The target was a Fido domain-containing protein.

Target sequence: MSIHYLSGEEVLTVGSRACGFEVTVGERPQFEANVARPAASAFGEDAFPDLWTKGAALLHAFATTQTLVDGNKRTAWAAAWTFLIINAAAPMFPASELDGDYAEQLVLQIAAGELSVEQIAVRLRDMAPQG

Starting minibinder: MEVRLKEEDGYFTIEQEIDDDDDDDSTYYLSLVFDEKDKELYVDFNGDEMELDPDEFEEWIEEELEEAKKSGNEALAKLFSIVRNLFYFFVEWV

Structure prediction before any mutation:
């Protein structure tokens, strides 16, 4: 099965849903680069070799850049988890933890540059229960 | 596999189509439209339309997922699992 990567329109849709208002692009070139980030490759190999690092790369890209007029952090969170869910990265995604203080603090740490993509991937994977 | 998410006029839509492509034309389709105002879901599974509240939908999709797993229908189980998880993420949590 091939990986389903979110389009820019899908990112804006899920971001708008998560924010409760319509998100809009403020910096189009960087926005498009962020959307493309999970599929990045170098020397014929994926820069992000599994679903968790791809989701983390998407989260990192949107959380650390101000490409939307408003709602950057919530959009980053929603886009990453939508990507992981759509690609069935884990059997279940139950999450009071995905909607709360832990999630907010993690995204703030990411936005502050405190976590690598690999560290983010571990954090996201640890939040998803194994079935 | 095709997944579409959209929000329009107070309705949030999750739409998924999956080909069970051991080469044939087995295509499964599930559409979930959530009406924020009335807290109701309009569900279309391969043309079978239902109106359910969130608790009824949760019960329905868990039963359908369990049945798909029992029958060994991996494509259908994947479809129900993904839509269920999107429902939890976007309807229950956000």
């Amino acid at each position: 099965m091939s990986i389903h990567y979110l389009s820019g329109e899908e990112v804006l849709t899920v971001g708008s849903r998560a924010c409760g208002f319509e998100v809009t692009v403020g910096e189009r070139p960087q926005f498009e680069a962020n959307v493309a980030r999970p599929a990045a490759s170098a020397f014929g190999e994926d820069a992000f070799p599994d679903l968790w690092t791809k989701g983390a790369a998407l989260l990192h890209a949107f959380a650390t850049t101000q490409t939307l007029v408003d709602g950057n952090k919530r959009t980053a969170w929603a886009a990453a988890w939508t990507f992981l869910i759509i690609n069935a990265a884990a059997p279940m995604f139950p999450a009071s933890e995905l909607d709360g203080d832990y999630a907010e603090q993690l995204v703030l740490q990411i936005a502050a540059g405190e976590l690598s993509v690999e560290q983010i991937a571990v954090r996201l994977r640890d939040m998803a229960p194994q079935g | 596999m095709e997944v579409r998410l959209k929000e329009e006029d107070g309705y949030f839509t999750i739409e998924q189509e999956i080909d069970d492509d051991d080469d044939d034309d087995s295509t499964y389709y599930l559409s979930l439209v959530f009406d924020e105002k009335d807290k109701e879901l309009y569900v279309d599974f391969n043309g079978d339309e239902m109106e359910l509240d969130p608790d009824e939908f949760e019960e329905w999709i868990e039963e359908e997922l369990e049945e798909a797993k029992k029958s060994g229908n991996e494509a259908l189980a994947k479809l129900f699992s993904i839509v269920r998880n999107l429902f939890y993420f976007f309807v229950e949590w956000v």

Every structure and binding outcome here came from computation, not measurement.

The first variant combined Leu5Pro, Lys6Phe, Glu36Ala and Phe89Tyr. In the starting design, the initial reference, binder Glu36 formed a salt bridge with target Arg17, and binder Phe89 rested against target Ala78, Trp81, Ile85 and Leu98. Predicted affinity fell sharply, and no reliable pose emerged. Proline may have disrupted the first strand, and alanine could not keep the salt bridge.

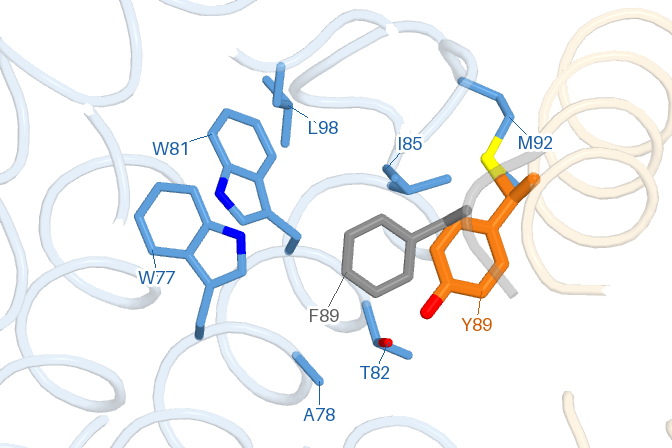
Phe89Tyr near target Trp81, Ile85 and Leu98, with the old side chain gray, the new one orange and target residues blue. In every panel, a dashed line is a polar contact in that particular model; some don't hold up in repeat predictions, and the text doesn't count them.

Glu7Trp, Phe12Tyr, Lys78Tyr and Leu86Ile came next. Binder Glu7 and Phe12 had met target Arg17 through a salt bridge and packing respectively, while binder Leu86 covered target Ile85 and Ile86. This was a far poorer predicted binder, with no dependable placement. Losing a charge partner for the arginine may have contributed.

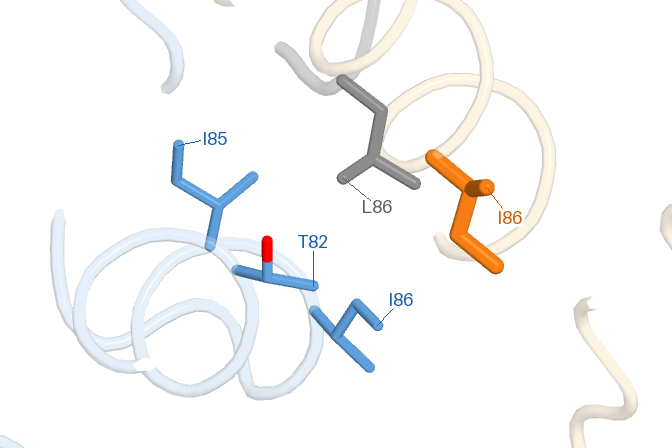
Leu86Ile beside target Thr82, Ile85 and Ile86.

Phe90Leu and Val91Ile altered the binder's second helix, where Phe90 had contacted target Val14, Arg17 and Thr82, and binder Val91 only grazed the arginine. The pair was predicted to strengthen binding and became the reference. Binder Leu90 kept the contact with target Val14 and a backbone hydrogen bond to Arg17, although binder Arg84 lost its hydrogen bond to target Pro91. A smaller hydrophobic side chain may have fitted better, but neither substitution was tested alone.

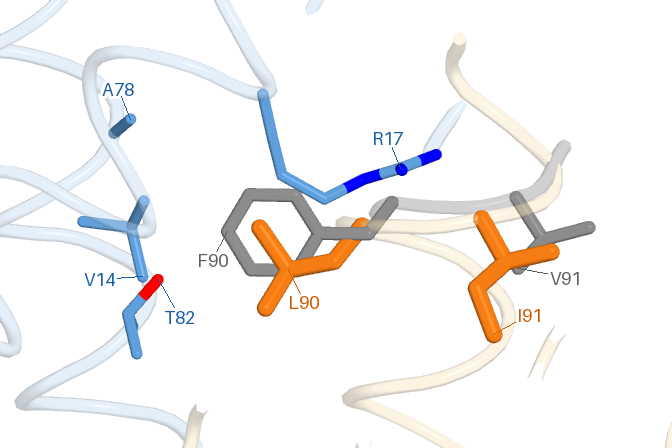
Phe90Leu and Val91Ile near target Val14, Arg17 and Thr82.

Lys6Tyr, Glu36Asp and Trp93Ser replaced residues that, respectively, brushed target Thr13, paired with Arg17, and lay against Ala95 and Asp99 with a hydrogen bond to the latter. Predicted affinity rose, and all three were carried forward. Binder Asp36 preserved the salt bridge, while Tyr6 and Ser93 scarcely reached the target. The tryptophan appeared dispensable, but the contacts did not explain the gain.

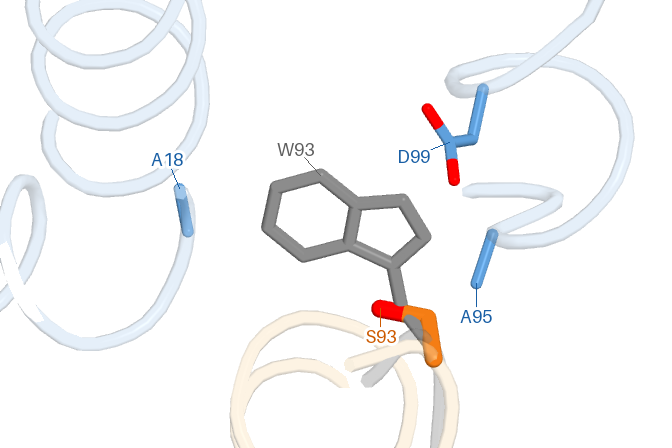
Trp93Ser near target Ala95 and Asp99.

Glu64Lys changed a binder residue with no lasting target contact, and the accompanying Lys78Ala one that skimmed target Ala88. Predicted affinity hardly moved, so the reference stayed. Neither new residue engaged the target, consistent with peripheral positions.

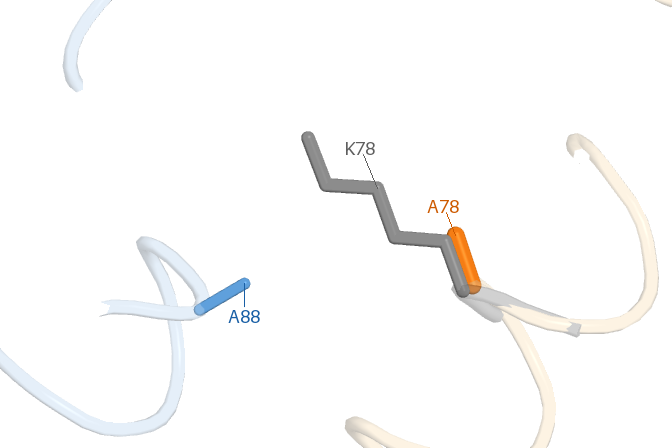
Lys78Ala near target Ala88.

Val3Gln, Leu90Gly and Val94Asn replaced side chains lying against target Ile86, Val14 and Arg17, respectively. The set was predicted to destabilize the complex severely and gave no trustworthy pose. Removing three hydrophobic contacts was a likely cause, and glycine may also have loosened the helix.

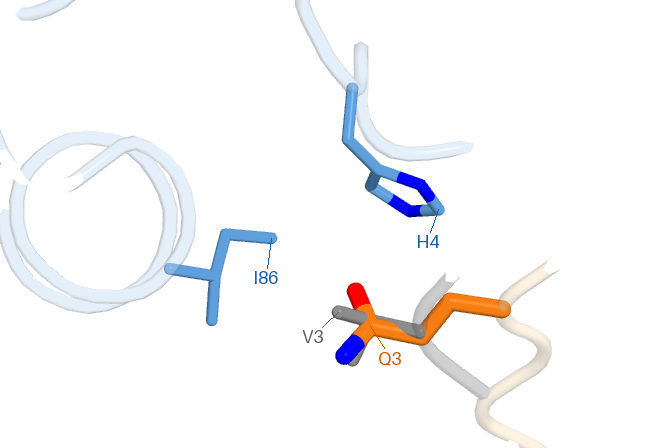
Val3Gln beside target His4 and Ile86.

Arg4Met, Lys78Arg, Ser81Gly and Ile91His affected residues in glancing contact with target Glu10, Ala88, Pro91 and Arg17, respectively. They were predicted to be tolerated, without gain, and were not kept. Binder Arg78 reached target Met1 and the binder's His91 backbone bonded to target Arg17, but binder Leu90 left target Val14. Gains and losses may have cancelled.

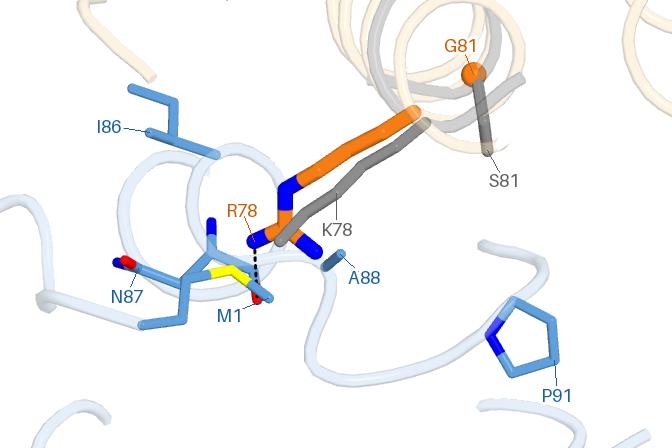
Lys78Arg and Ser81Gly near target Met1, Ala88 and Pro91.

Leu5Met was paired with Phe12Arg. Binder Leu5 had sat loosely near target Glu10, Val14 and Thr82, and binder Phe12 against target Thr13 and Arg17. The pair was predicted to weaken binding greatly. The methionine packed more closely, but binder Arg12 put a positive charge beside target Arg17, and binder Val3, Ile82 and Asn85 lost contacts. Repulsion plausibly outweighed the added packing.

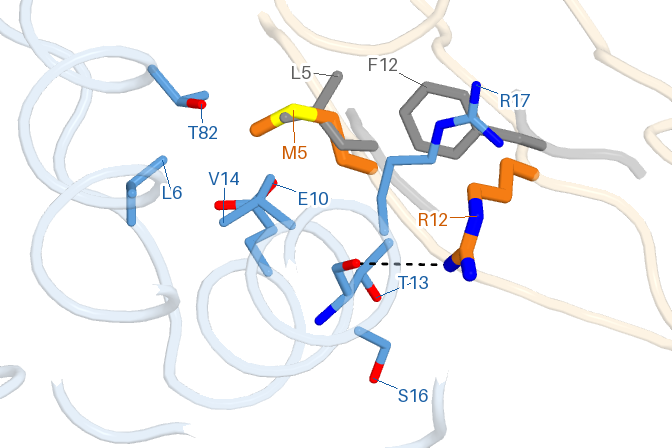
Leu5Met and Phe12Arg near target Glu10, Val14 and Arg17.

Another variant carried Val3Trp, Phe12Met and Leu86Phe. Binder Val3 and Leu86 had shared target Ile86, while binder Phe12 leaned on target Thr13 and Arg17. Predicted affinity fell steeply, leaving the pose uncertain. Two larger rings may have crowded the same isoleucine.

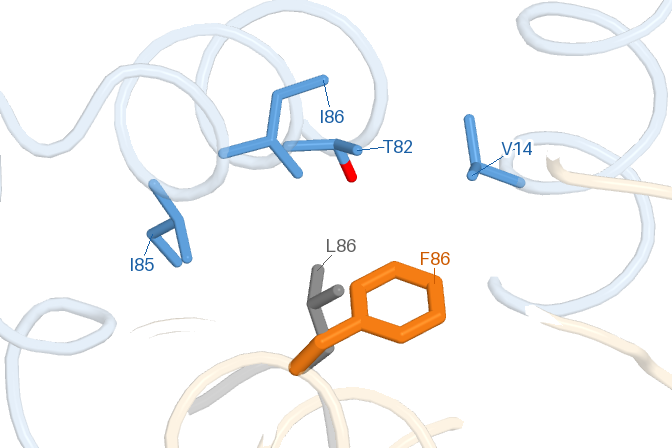
Leu86Phe among target Val14, Thr82, Ile85 and Ile86.

Leu86Gln, Tyr88Phe, Leu90Tyr and Ser93Ile were tried together. The two binder leucines had covered target Ile85, Ile86 and Val14, while the other two residues just reached target Ala95. The combination was predicted to be highly damaging, and no credible complex was modelled. Polar groups probably suited the leucines' hydrophobic patch poorly.

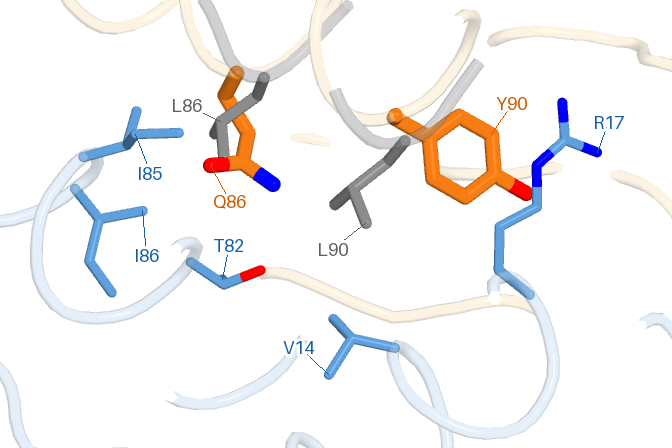
Leu86Gln and Leu90Tyr near target Val14, Arg17, Ile85 and Ile86.

Lys78Glu, Asn85Asp, Leu90Trp and Val94Ala followed. Binder Asn85 had rested on target Ile85 and Phe93, the leucine on target Val14, and the valine on target Arg17. A much poorer predicted binder resulted. Binder Trp90 made broader contacts, including a hydrogen bond to target Thr82, but binder Asp85 touched only lightly and Ala94 disengaged. Charge beside a hydrophobic surface may have cost more than the large ring supplied.

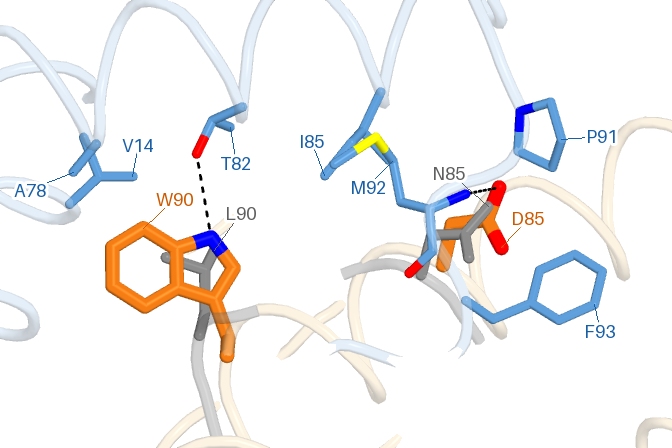
Leu90Trp and Asn85Asp near target Val14, Thr82, Ile85 and Phe93.

Asn85Tyr, Leu90Asp and Ile91Tyr changed the same asparagine and leucine, along with a residue grazing target Arg17. The variant was predicted to destabilize the complex greatly. The pose shifted: binder Tyr85 met target Trp81 and Ile85, and binder Tyr91 settled around target Trp77, but binder Asp90 held no stable contact and Asp36 lost its salt bridge. A carboxylate was probably a poor match for target Val14.

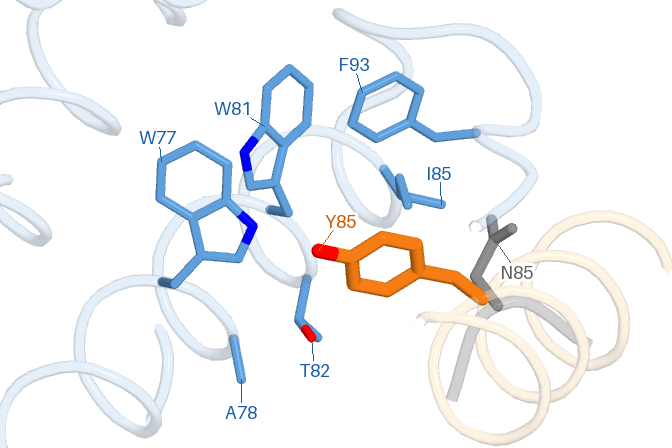
Asn85Tyr near target Trp81, Ile85 and Phe93, with the old binder laid onto the new pose.

Arg4Lys and Leu5Tyr, at binder positions loosely touching target Glu10, were combined with Leu86Gln, at the contact with target Ile85 and Ile86. Predicted affinity dropped far below that of the reference, with no reliable pose. The polar glutamine was again a suspect, though tyrosine's bulk could also have interfered.

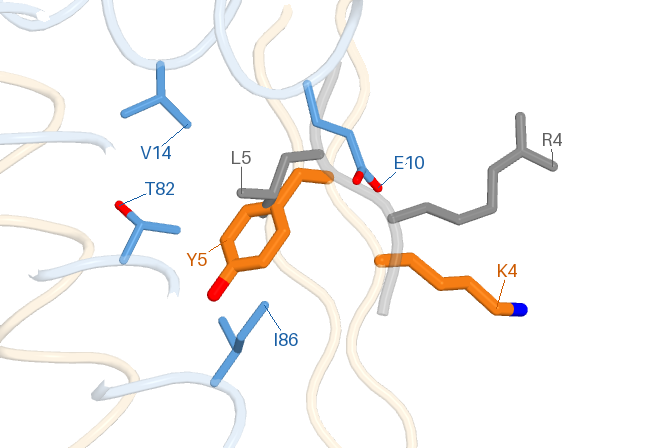
Leu5Tyr and Arg4Lys near target Glu10, Val14 and Ile86.

Gln16Ile, Ser31Lys, Lys70Glu and Tyr88Glu lay mostly outside the interface; only binder Tyr88 had brushed target Ala95. Together they were predicted to stabilize the complex, and all entered the reference. Binder Glu88 lightly touched target Phe93 and Ala95, while binder Ile82 lost target Ala88. These contacts did not account for the improvement, which might have reflected the binder's fold or surface charge.

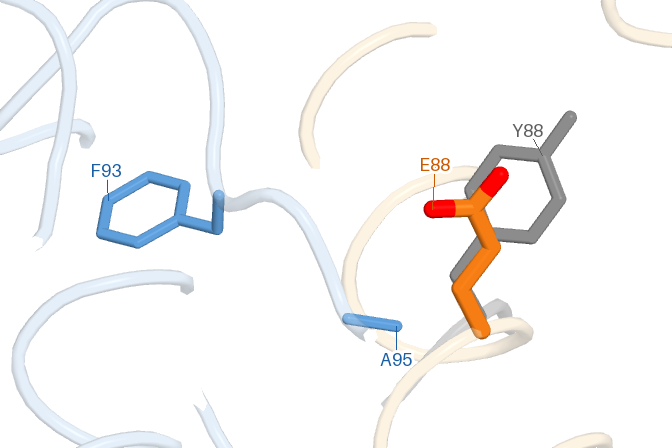
Tyr88Glu beside target Phe93 and Ala95.

Leu5Ile, Phe34Tyr and Phe89Tyr changed residues that, respectively, made a backbone hydrogen bond to target Glu10, leaned on Arg17, and filled the patch around Trp81. Predicted binding was essentially unchanged, and the reference stood. Those contacts all survived, and binder Ile5 added target Val14. The tolerance of binder Tyr89 here suggested that other substitutions had harmed the first variant.

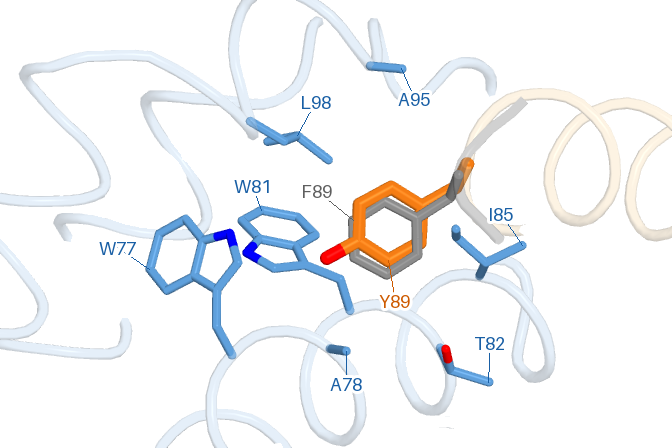
Phe89Tyr among target Ala78, Trp81, Ile85 and Leu98.

Ile82Met, Leu86Phe and Leu90Met altered the helical face that covered target Ile86, Ile85 and Val14. They were predicted to weaken binding and were not kept. Both methionines retained the old contacts, but binder Phe86 lost target Ile86 and only skimmed Thr82 and Ile85. The rigid ring probably fitted less well than leucine.

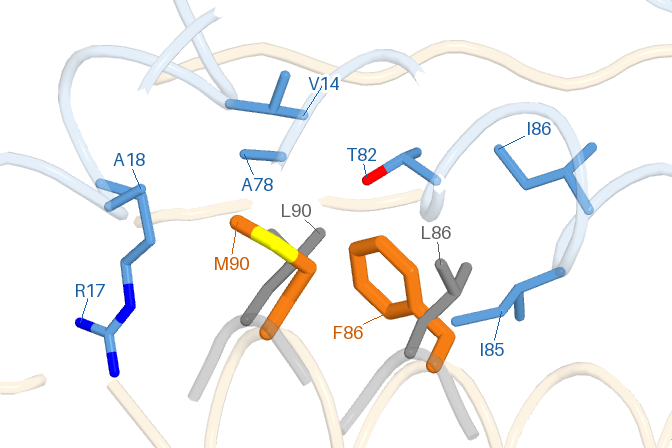
Leu90Met and Leu86Phe near target Val14, Arg17, Ile85 and Ile86.

The best design, a far better predicted binder than the start, carried Lys6Tyr, Gln16Ile, Ser31Lys, Glu36Asp, Lys70Glu, Tyr88Glu, Phe90Leu, Val91Ile and Trp93Ser.

Final sequence: MEVRLYEEDGYFTIEIEIDDDDDDDSTYYLKLVFDDKDKELYVDFNGDEMELDPDEFEEWIEEELEEAKESGNEALAKLFSIVRNLFEFLIESV

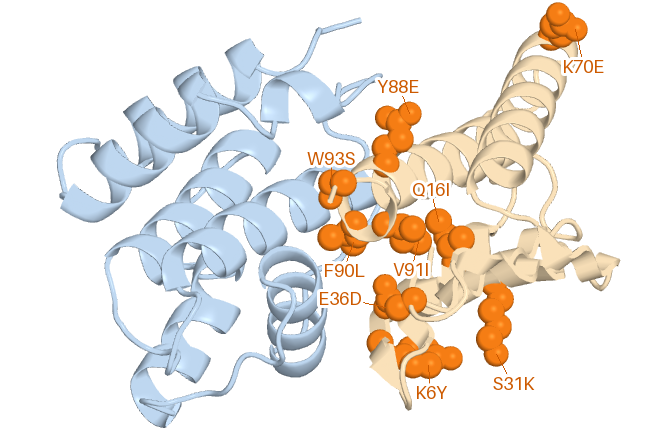
The final complex, with the target pale blue, the binder pale orange and side chains that differ from the start as orange spheres.

Overall, the predictions favored a hydrophobic binder face with moderately sized side chains: Met1, Val3, Ile82 and Leu86 around target Ile86, and binder Leu90 against target Val14. Every variant replacing binder Leu86 fared worse, though always alongside other substitutions. Binder position 89 suited an aromatic ring against target Trp81 and Leu98, and position 85 a neutral asparagine against target Ile85 and Phe93. Target Arg17 was well served by the binder's aromatic Phe12 and Phe34, acidic Asp36 and Leu90 backbone. The predictions argued against positive charge at binder position 12, negative charge at 85 or 90, and polar or oversized side chains at 3, 86 and 90.